Nanobody substitutions against ubiquitin-40S ribosomal protein S31

The target is ubiquitin-40S ribosomal protein S31 from Anaeramoeba flamelloides, possibly just one domain of it: MKIYIITERARTITLEVADSTEIMHIKLQIMINEGTPIELQKIVFNEEELEENRTLKSYNIVNESTLYLFRLERQVGEADMTDERKVFETFENL

The site is a face of beta strands bearing aromatic and aliphatic side chains, bordered by glutamate-rich loops. The binder is a 118-residue nanobody that starts as: QVQLQESGGGLVQAGGSLRLSCAASGTTVSINSMGWYRQAPGKEREFVATILSNGNTYYADSVKGRFTISRDNAKNTVYLQMNSLKPEDTAVYYCAVTLSGRPPILYWGQGTQVTVSS

Folding the sequences together gives this model.
């Protein structure tokens, strides 16, 4: 299925995904396309911020749904971000 | 037909404040995502702030803590309060509304110039 992301740079990008796709994979695709680090991505659908370990289906995201990308500010002195960035696990589960 | 009219731009010294207004017609600001974007000469258009229909707000890192987006549903108008302005805030500021579509379509106002002098 096809979804649209309106990015923080006023661009619309299109992703081809499955309804079983997890939000972490969406964030990875955005990083590849836009360069925005995964830990700085906030994705919103239907006015709800999406959690990385849930699927598109669990949010009722369907073909041609529109999502919003907002960029978070990196905070100095925060904990190690590796726990928030289990990207390789997402790749292994595709 | 969707129409967005920005106002409130101008010339201001660094450290100053401006309030931008975006009056909307042909759409309702309370049921759409409304936002502000800006474009400086020679740069890409960039996100500044958005307000969602539920009232949640989001800001670009570069303006967080200095700019505030708000709306007045009775006047069908969105505002951008810009405080502690810096020369790098100099740009044309655009109001935008996102309409559903395949792909979605952003409607833009004509823009209002903000110039921050040092």
């Amino acid at each position: 299925m096809k979804i649209y992301i309106i990015t923080e740079r006023a661009r619309t990008i299109t992703l081809e995904v499955a309804d079983s796709t997890e939000i972490m994979h969406i964030k990875l695709q955005i990083m590849i396309n836009e360069g925005t680090p995964i830990e700085l991505q906030k994705i919103v659908f239907n006015e709800e911020e999406l959690e990385e370990n849930r699927t598109l289906k669990s949010y009722n995201i369907v073909n041609e749904s529109t999502l919003y990308l907002f960029r978070l500010e990196r905070q100095v002195g925060e904990a190690d971000m590796t726990d928030e960035r289990k990207v390789f696990e997402t790749f292994e589960n595709l | 037909q969707v129409q967005l009219q920005e106002s409130g731009g101008g010339l201001v010294q660094a450290g100053g404040s401006l309030r931008l207004s975006c009056a909307a017609s042909g759409t309702t600001v309370s049921i759409n995502s409304m936002g502000w974007y800006r474009q400086a000469p020679g740069k890409e258009r960039e996100f500044v702030a958005t307000i969602l229909s539920n009232g949640n707000t989001y800001y670009a890192d570069s303006v967080k803590g200095r700019f505030t987006i708000s709306r007045d549903n009775a006047k069908n108008t969105v505002y951008l309060q810009m405080n502690s302005l810096k020369p790098e805030d100099t740009a044309v500021y655009y109001c935008a509304v996102t309409l559903s579509g395949r792909p979605p379509i952003l409607y833009w106002g004509q823009g209002t110039q903000v110039t921050v002098s040092s």

All structures and binding effects here are computed rather than measured, and may be mistaken. Numbering runs sequentially along each chain, without an antibody scheme.

Initially, the binder's CDR2 loop meets target Lys42, Val44, Glu47 and Phe70, while CDR3 covers target Tyr4, Ile6, Thr12, Glu64, Thr66 and Tyr68. Every substitution is in the binder, and each mutant is made from and compared with the incumbent, the best design so far. Only an improvement replaces it.

May I ask whether changing tyrosine 58 to threonine and tyrosine 59 to phenylalanine is bad news for binding?

Prediction: Yes, it's bad news. In CDR2, Tyr58 lies against target Lys42, Val44 and Phe70, while Tyr59 only grazes target Arg71. Threonine may be too short to cover Tyr58's patch, though the mutant has no reliable pose to check.

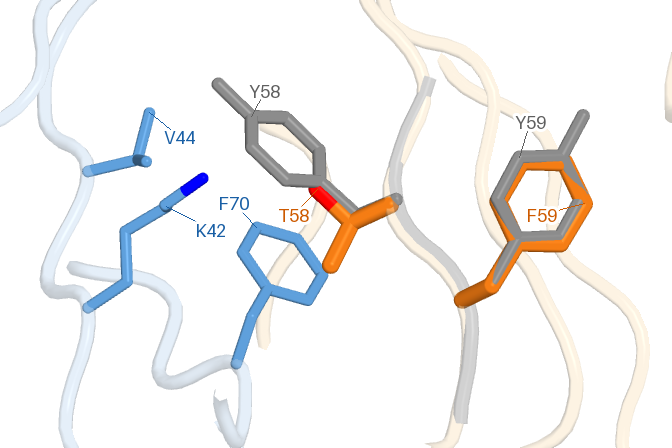
Tyrosine 58 to threonine and tyrosine 59 to phenylalanine, overlaid on the earlier pose, with old side chains gray, new ones orange and target Lys42, Val44 and Phe70 blue. Here and below, any dashes link polar atoms that lie close in one sampled model; the description keeps to bonds found in a majority of the models.

In what direction, if any, would asparagine 56 to isoleucine and arginine 102 to aspartate move binding?

Prediction: Downward. Binder Asn56 brushes target Glu47, and Arg102 rests on target Glu64. The new contacts are uncertain, but an aspartate near that glutamate could be repelled.

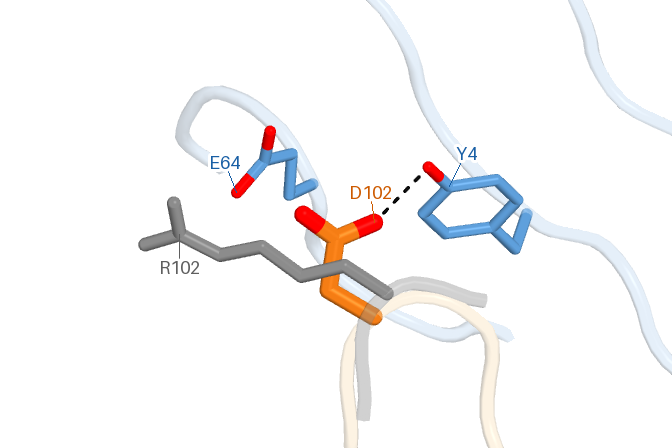
Arginine 102 to aspartate, near target Tyr4 and Glu64.

What's the effect on binding of tyrosine 58 to phenylalanine, proline 104 to leucine and leucine 106 to isoleucine?

Prediction: Negative. In CDR3, Pro104 nestles among target Tyr4, Ile6, Thr12 and Thr66, and Leu106 also touches that isoleucine. Losing proline's rigid ring may loosen this fit, but no dependable pose emerges, and the other substitutions could contribute.

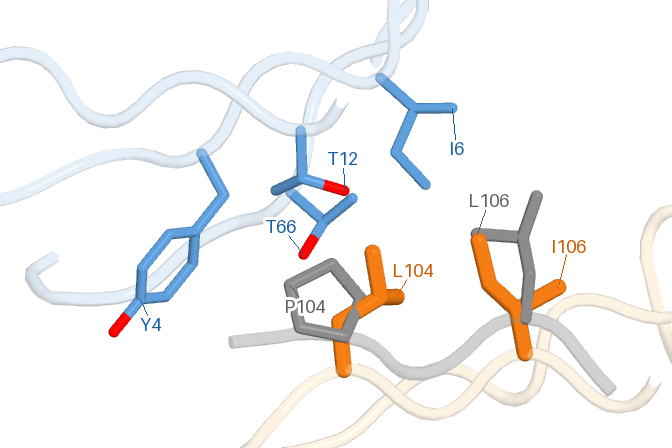
Proline 104 to leucine and leucine 106 to isoleucine, overlaid on the earlier pose by target Tyr4, Ile6, Thr12 and Thr66.

Could leucine 52 to phenylalanine, serine 100 to glutamate and leucine 106 to threonine weaken the interaction?

Prediction: Unlikely; they should strengthen it, and this mutant becomes the incumbent. Leu52 touches only target Glu47, whereas Phe52 also reaches target Tyr68 and Phe70. Unlike serine, Glu100 makes steady contact, lying against target Thr66 and Tyr68 and hydrogen bonding to the latter. Framework Glu44 also meets target Arg9. These gains plausibly outweigh Thr106 letting go of target Ile6.

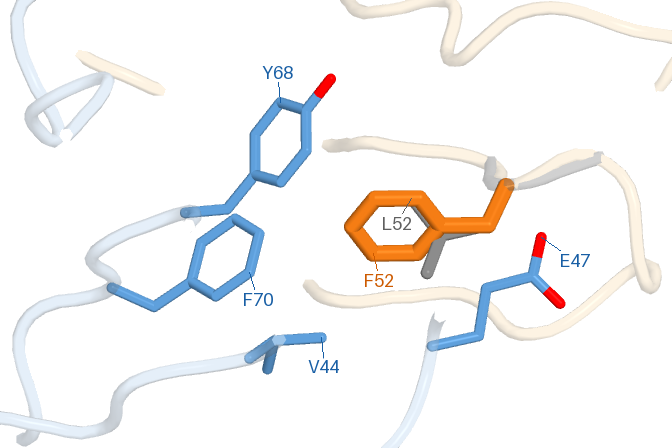
Leucine 52 to phenylalanine, with the old binder overlaid on the new pose by target Val44, Glu47, Tyr68 and Phe70.

Would serine 53 to alanine, threonine 98 to isoleucine and proline 104 to serine hurt the binder's grip?

Prediction: Yes, they would weaken it greatly. Binder Ser53 has no lasting contact, but Thr98 touches target Ile6 and Pro104 covers target Tyr4, Ile6 and Thr12. Disturbed CDR3 packing seems the likelier cause, although the mutant cannot be placed confidently.

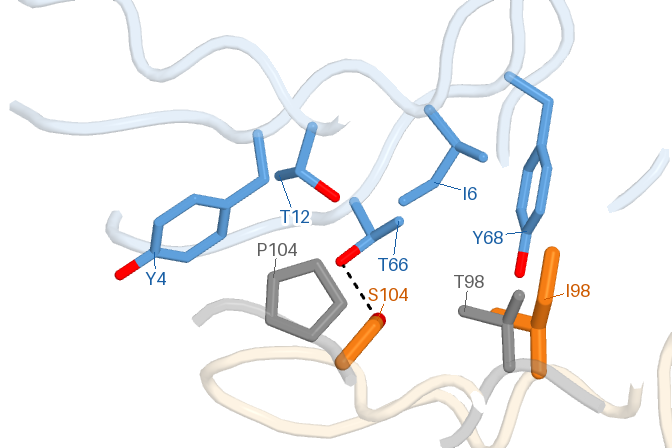
Proline 104 to serine and threonine 98 to isoleucine, near target Tyr4, Ile6, Thr12 and Tyr68.

May I ask whether changing serine 53 to tyrosine, threonine 98 to tyrosine and glutamate 100 to threonine is bad news for binding?

Prediction: Yes, it's bad news. The pose is unresolved, but threonine may fall short of Glu100's hydrogen bond to target Tyr68, and a bulky Tyr98 might crowd target Ile6.

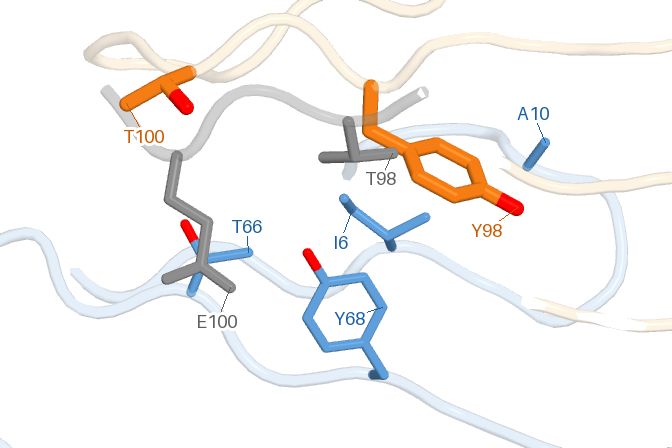
Threonine 98 to tyrosine and glutamate 100 to threonine, near target Ile6, Ala10, Thr66 and Tyr68.

Which way, if any, would phenylalanine 52 to tyrosine, tyrosine 58 to threonine and glycine 101 to serine move binding?

Prediction: Downward. The binder's Phe52 and Tyr58 both press on target Phe70, while Gly101 skims target Tyr4. Adding a hydroxyl to one ring and removing the other may spoil that hydrophobic packing, though no trustworthy pose shows it.

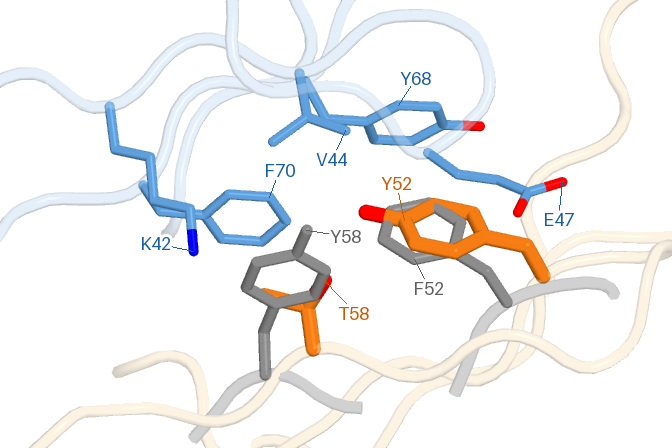
Phenylalanine 52 to tyrosine and tyrosine 58 to threonine, near target Lys42, Val44, Tyr68 and Phe70.

What's the effect on binding of serine 33 to arginine, serine 53 to leucine and asparagine 54 to lysine, in brief?

Prediction: Strongly positive, and all three carry forward. In CDR1, Arg33 leans on target Tyr68, replacing serine's hydrogen bond. Leu53 gains a backbone hydrogen bond to target Glu47, and Lys54 keeps asparagine's packing there while bonding through its backbone. Added positive charge probably suits the acidic target loop, but no substitution can be credited alone.

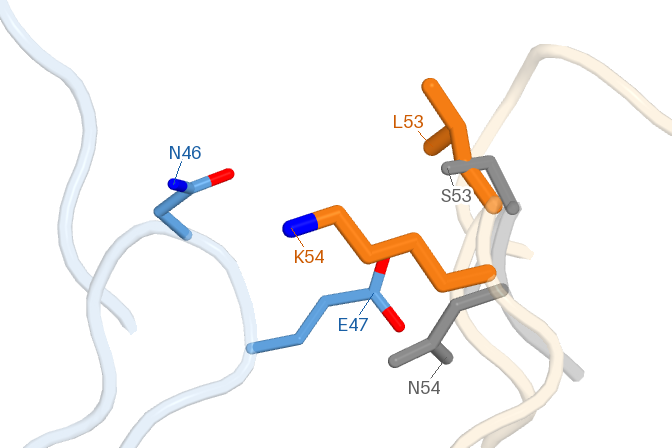
Asparagine 54 to lysine and serine 53 to leucine, near target Asn46 and Glu47.

Could phenylalanine 52 to tryptophan and leucine 53 to phenylalanine weaken the interaction?

Prediction: Yes, they likely weaken it. Trp52 additionally reaches target Val44, but binder Tyr58 loses that contact and its hydrogen bond to the backbone of target Glu47. Phe53 touches that glutamate without leucine's backbone bond. The larger rings seem to unsettle their neighbors.

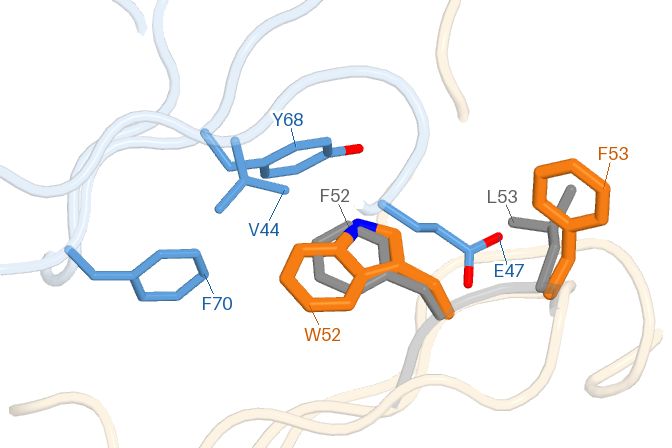
Phenylalanine 52 to tryptophan and leucine 53 to phenylalanine, near target Val44, Glu47, Tyr68 and Phe70.

Would phenylalanine 52 to serine, asparagine 56 to aspartate and proline 104 to methionine hurt the binder's grip?

Prediction: Yes, severely. No convincing pose remains. Both CDR2 and CDR3 lose a packing ring, and where Asn56 hydrogen bonds to target Glu47, aspartate would probably be repelled.

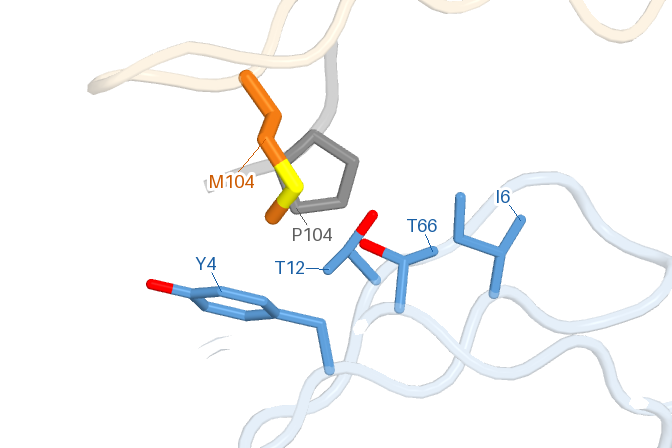
Proline 104 to methionine, overlaid on the earlier pose by target Tyr4, Ile6, Thr12 and Thr66.

May I ask whether changing arginine 33 to serine, lysine 54 to asparagine and glutamate 100 to serine is bad news for binding?

Prediction: Yes, very bad news. Target Tyr68 loses contact with binder positions 98 and 100, and Ser33 hardly reaches it. Asn54 still bonds to target Glu47, but binder Asn56 loses its packing there and Tyr58 its hydrogen bond. The longer, charged side chains appear to support both patches as a group.

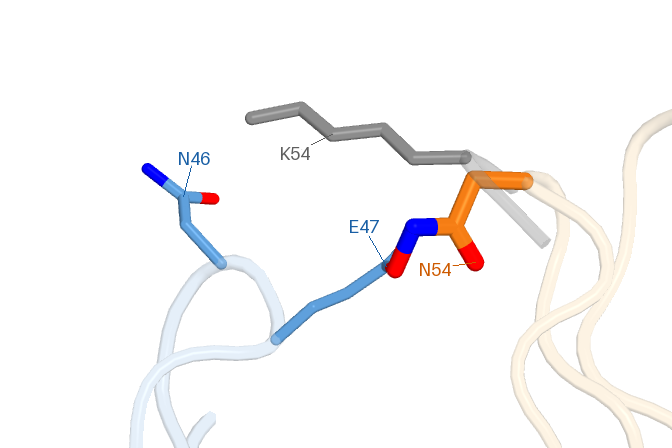
Lysine 54 to asparagine, near target Asn46 and Glu47.

In what direction, if any, would phenylalanine 52 to leucine, lysine 54 to arginine and glycine 101 to threonine move binding?

Prediction: Downward. Leu52 gives up target Tyr68 and Phe70, binder Thr98 also leaves that tyrosine, and Thr101 loses glycine's faint contacts. Arg54 adds a hydrogen bond to target Asn46, apparently too little to compensate.

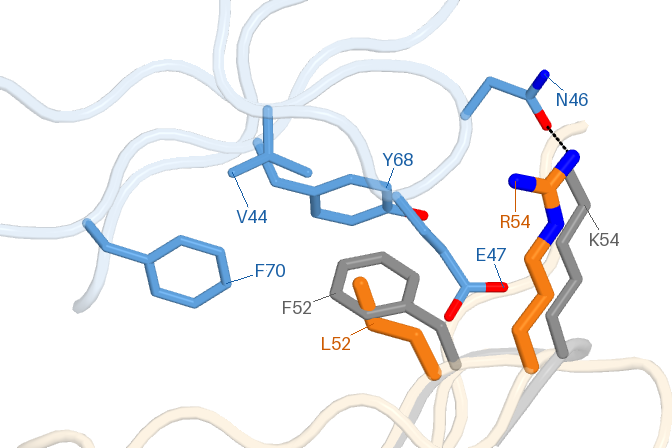
Lysine 54 to arginine and phenylalanine 52 to leucine, near target Asn46, Glu47, Tyr68 and Phe70.

What's the effect on binding of phenylalanine 52 to leucine and leucine 53 to serine?

Prediction: Negative. Leu52 again misses target Tyr68 and Phe70, a likely cost, though Ser53 still bonds to target Glu47. Binder Phe47 and Tyr58 lose hydrogen bonds to the target backbone, and Thr98 shifts from target Tyr68 to Ile6.

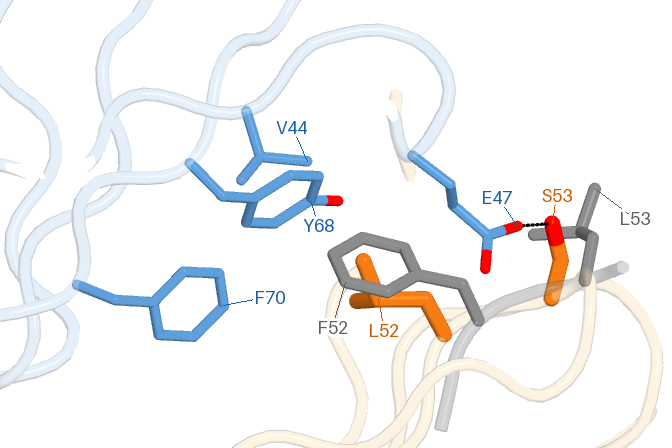
Phenylalanine 52 to leucine and leucine 53 to serine, near target Val44, Glu47, Tyr68 and Phe70.

Could threonine 50 to tyrosine, phenylalanine 52 to leucine and arginine 102 to lysine weaken the interaction?

Prediction: Yes, they likely do. Tyr50 and Lys102 retain their respective partners, target Phe70 and Glu64. Leu52 keeps target Tyr68 this time but loses Phe70. Binder Lys54 and Gly55 gain hydrogen bonds while binder Phe47 and Tyr58 lose theirs, so the missing ring is a plausible cause.

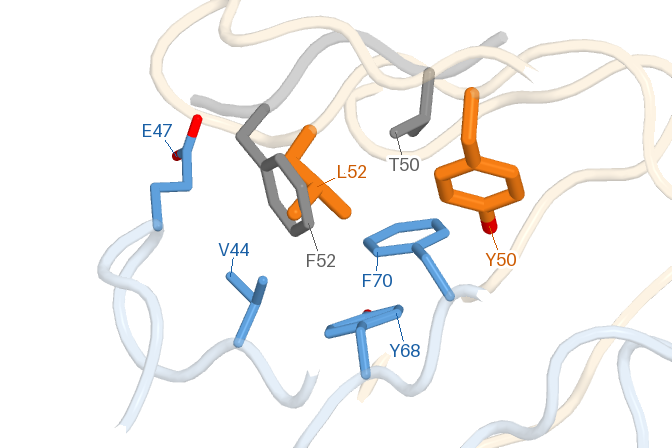
Phenylalanine 52 to leucine and threonine 50 to tyrosine, near target Val44, Glu47, Tyr68 and Phe70.

Would phenylalanine 52 to isoleucine, glutamate 100 to alanine and arginine 102 to tyrosine hurt the binder's grip?

Prediction: Yes, badly. The mutant's placement is uncertain, but isoleucine offers target Tyr68 no ring, alanine cannot supply glutamate's hydrogen bond, and tyrosine removes a positive charge beside target Glu64. All three may contribute.

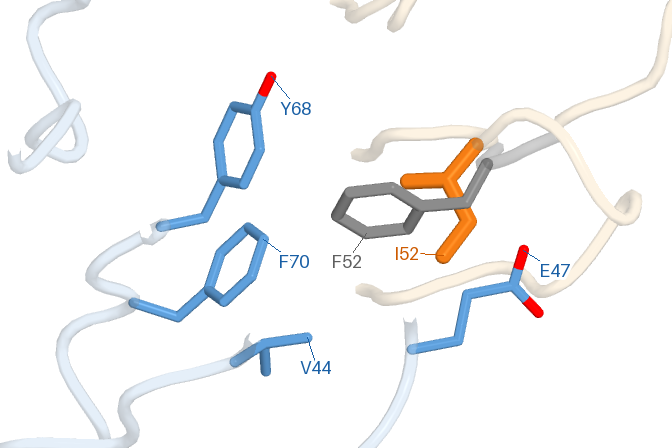
Phenylalanine 52 to isoleucine, near target Val44, Glu47, Tyr68 and Phe70.

May I ask whether changing leucine 53 to isoleucine and threonine 106 to leucine is bad news for binding?

Prediction: No, it's good news, and this mutant becomes the incumbent. Ile53 preserves the backbone bond to target Glu47, Leu106 recovers target Ile6, and binder Phe52 now also reaches target Val44. Fuller hydrophobic packing is the likely benefit.

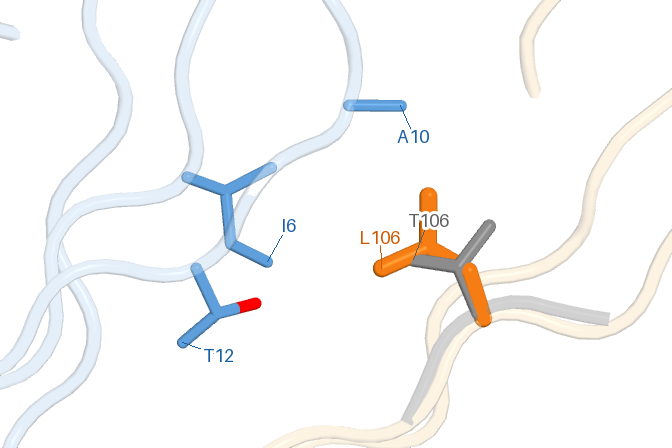
Threonine 106 to leucine, near target Ile6, Ala10 and Thr12.

Which way, if any, would phenylalanine 52 to tyrosine, lysine 54 to threonine and proline 104 to leucine move binding?

Prediction: Sharply downward. The binder gains a hydroxyl near target Phe70, and loses a positive charge beside target Glu47 and the proline against target Tyr4. Without a credible pose, the cause stays open.

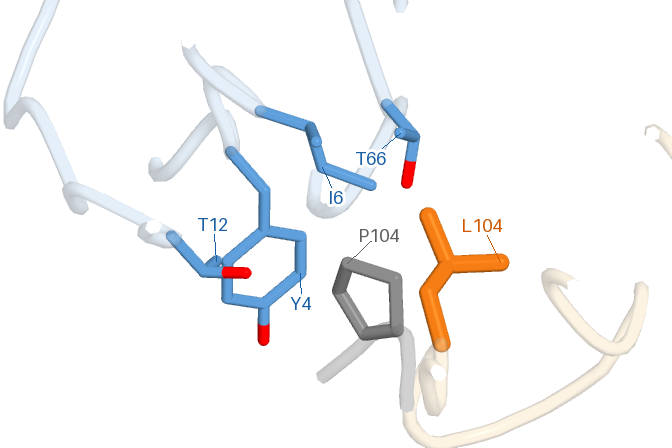
Proline 104 to leucine, overlaid on the earlier pose by target Tyr4, Ile6, Thr12 and Thr66.

The best design overall differs from the start by Arg33, Phe52, Ile53, Lys54 and Glu100. It has a confidently modelled interface and is predicted to bind far better: QVQLQESGGGLVQAGGSLRLSCAASGTTVSINRMGWYRQAPGKEREFVATIFIKGNTYYADSVKGRFTISRDNAKNTVYLQMNSLKPEDTAVYYCAVTLEGRPPILYWGQGTQVTVSS

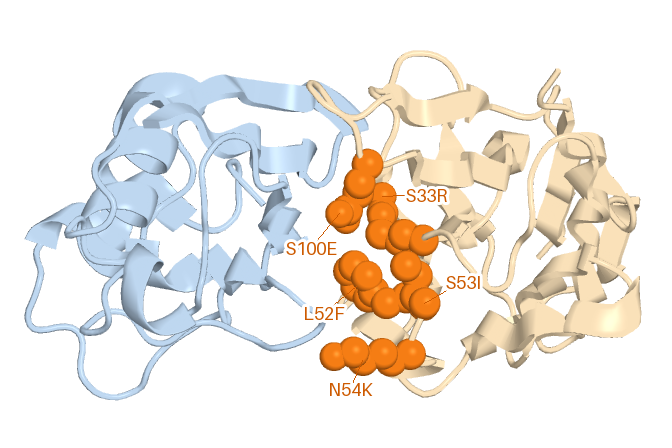
The whole final complex, with the target pale blue, the binder pale orange and side chains that differ from the start as orange spheres.

What does this target want from a binder? The predictions favor aromatic cover over target Val44, Tyr68 and Phe70, supplied by binder Phe52 and Tyr58. Beside target Glu47, they favor an aliphatic residue at binder position 53 and lysine at 54, both bonding through the backbone, with neutral Asn56 nearby. Long side chains, binder Arg33 and Glu100, attend target Tyr68, while compact Pro104 and hydrophobic Leu106 cover the area around target Ile6.

The predictions disfavor every mutant that replaces binder Phe52, Tyr58, Glu100, Arg102 or Pro104, and those placing aspartate near target Glu47 or Glu64. Because substitutions always come in groups, each preference at a single position remains an inference.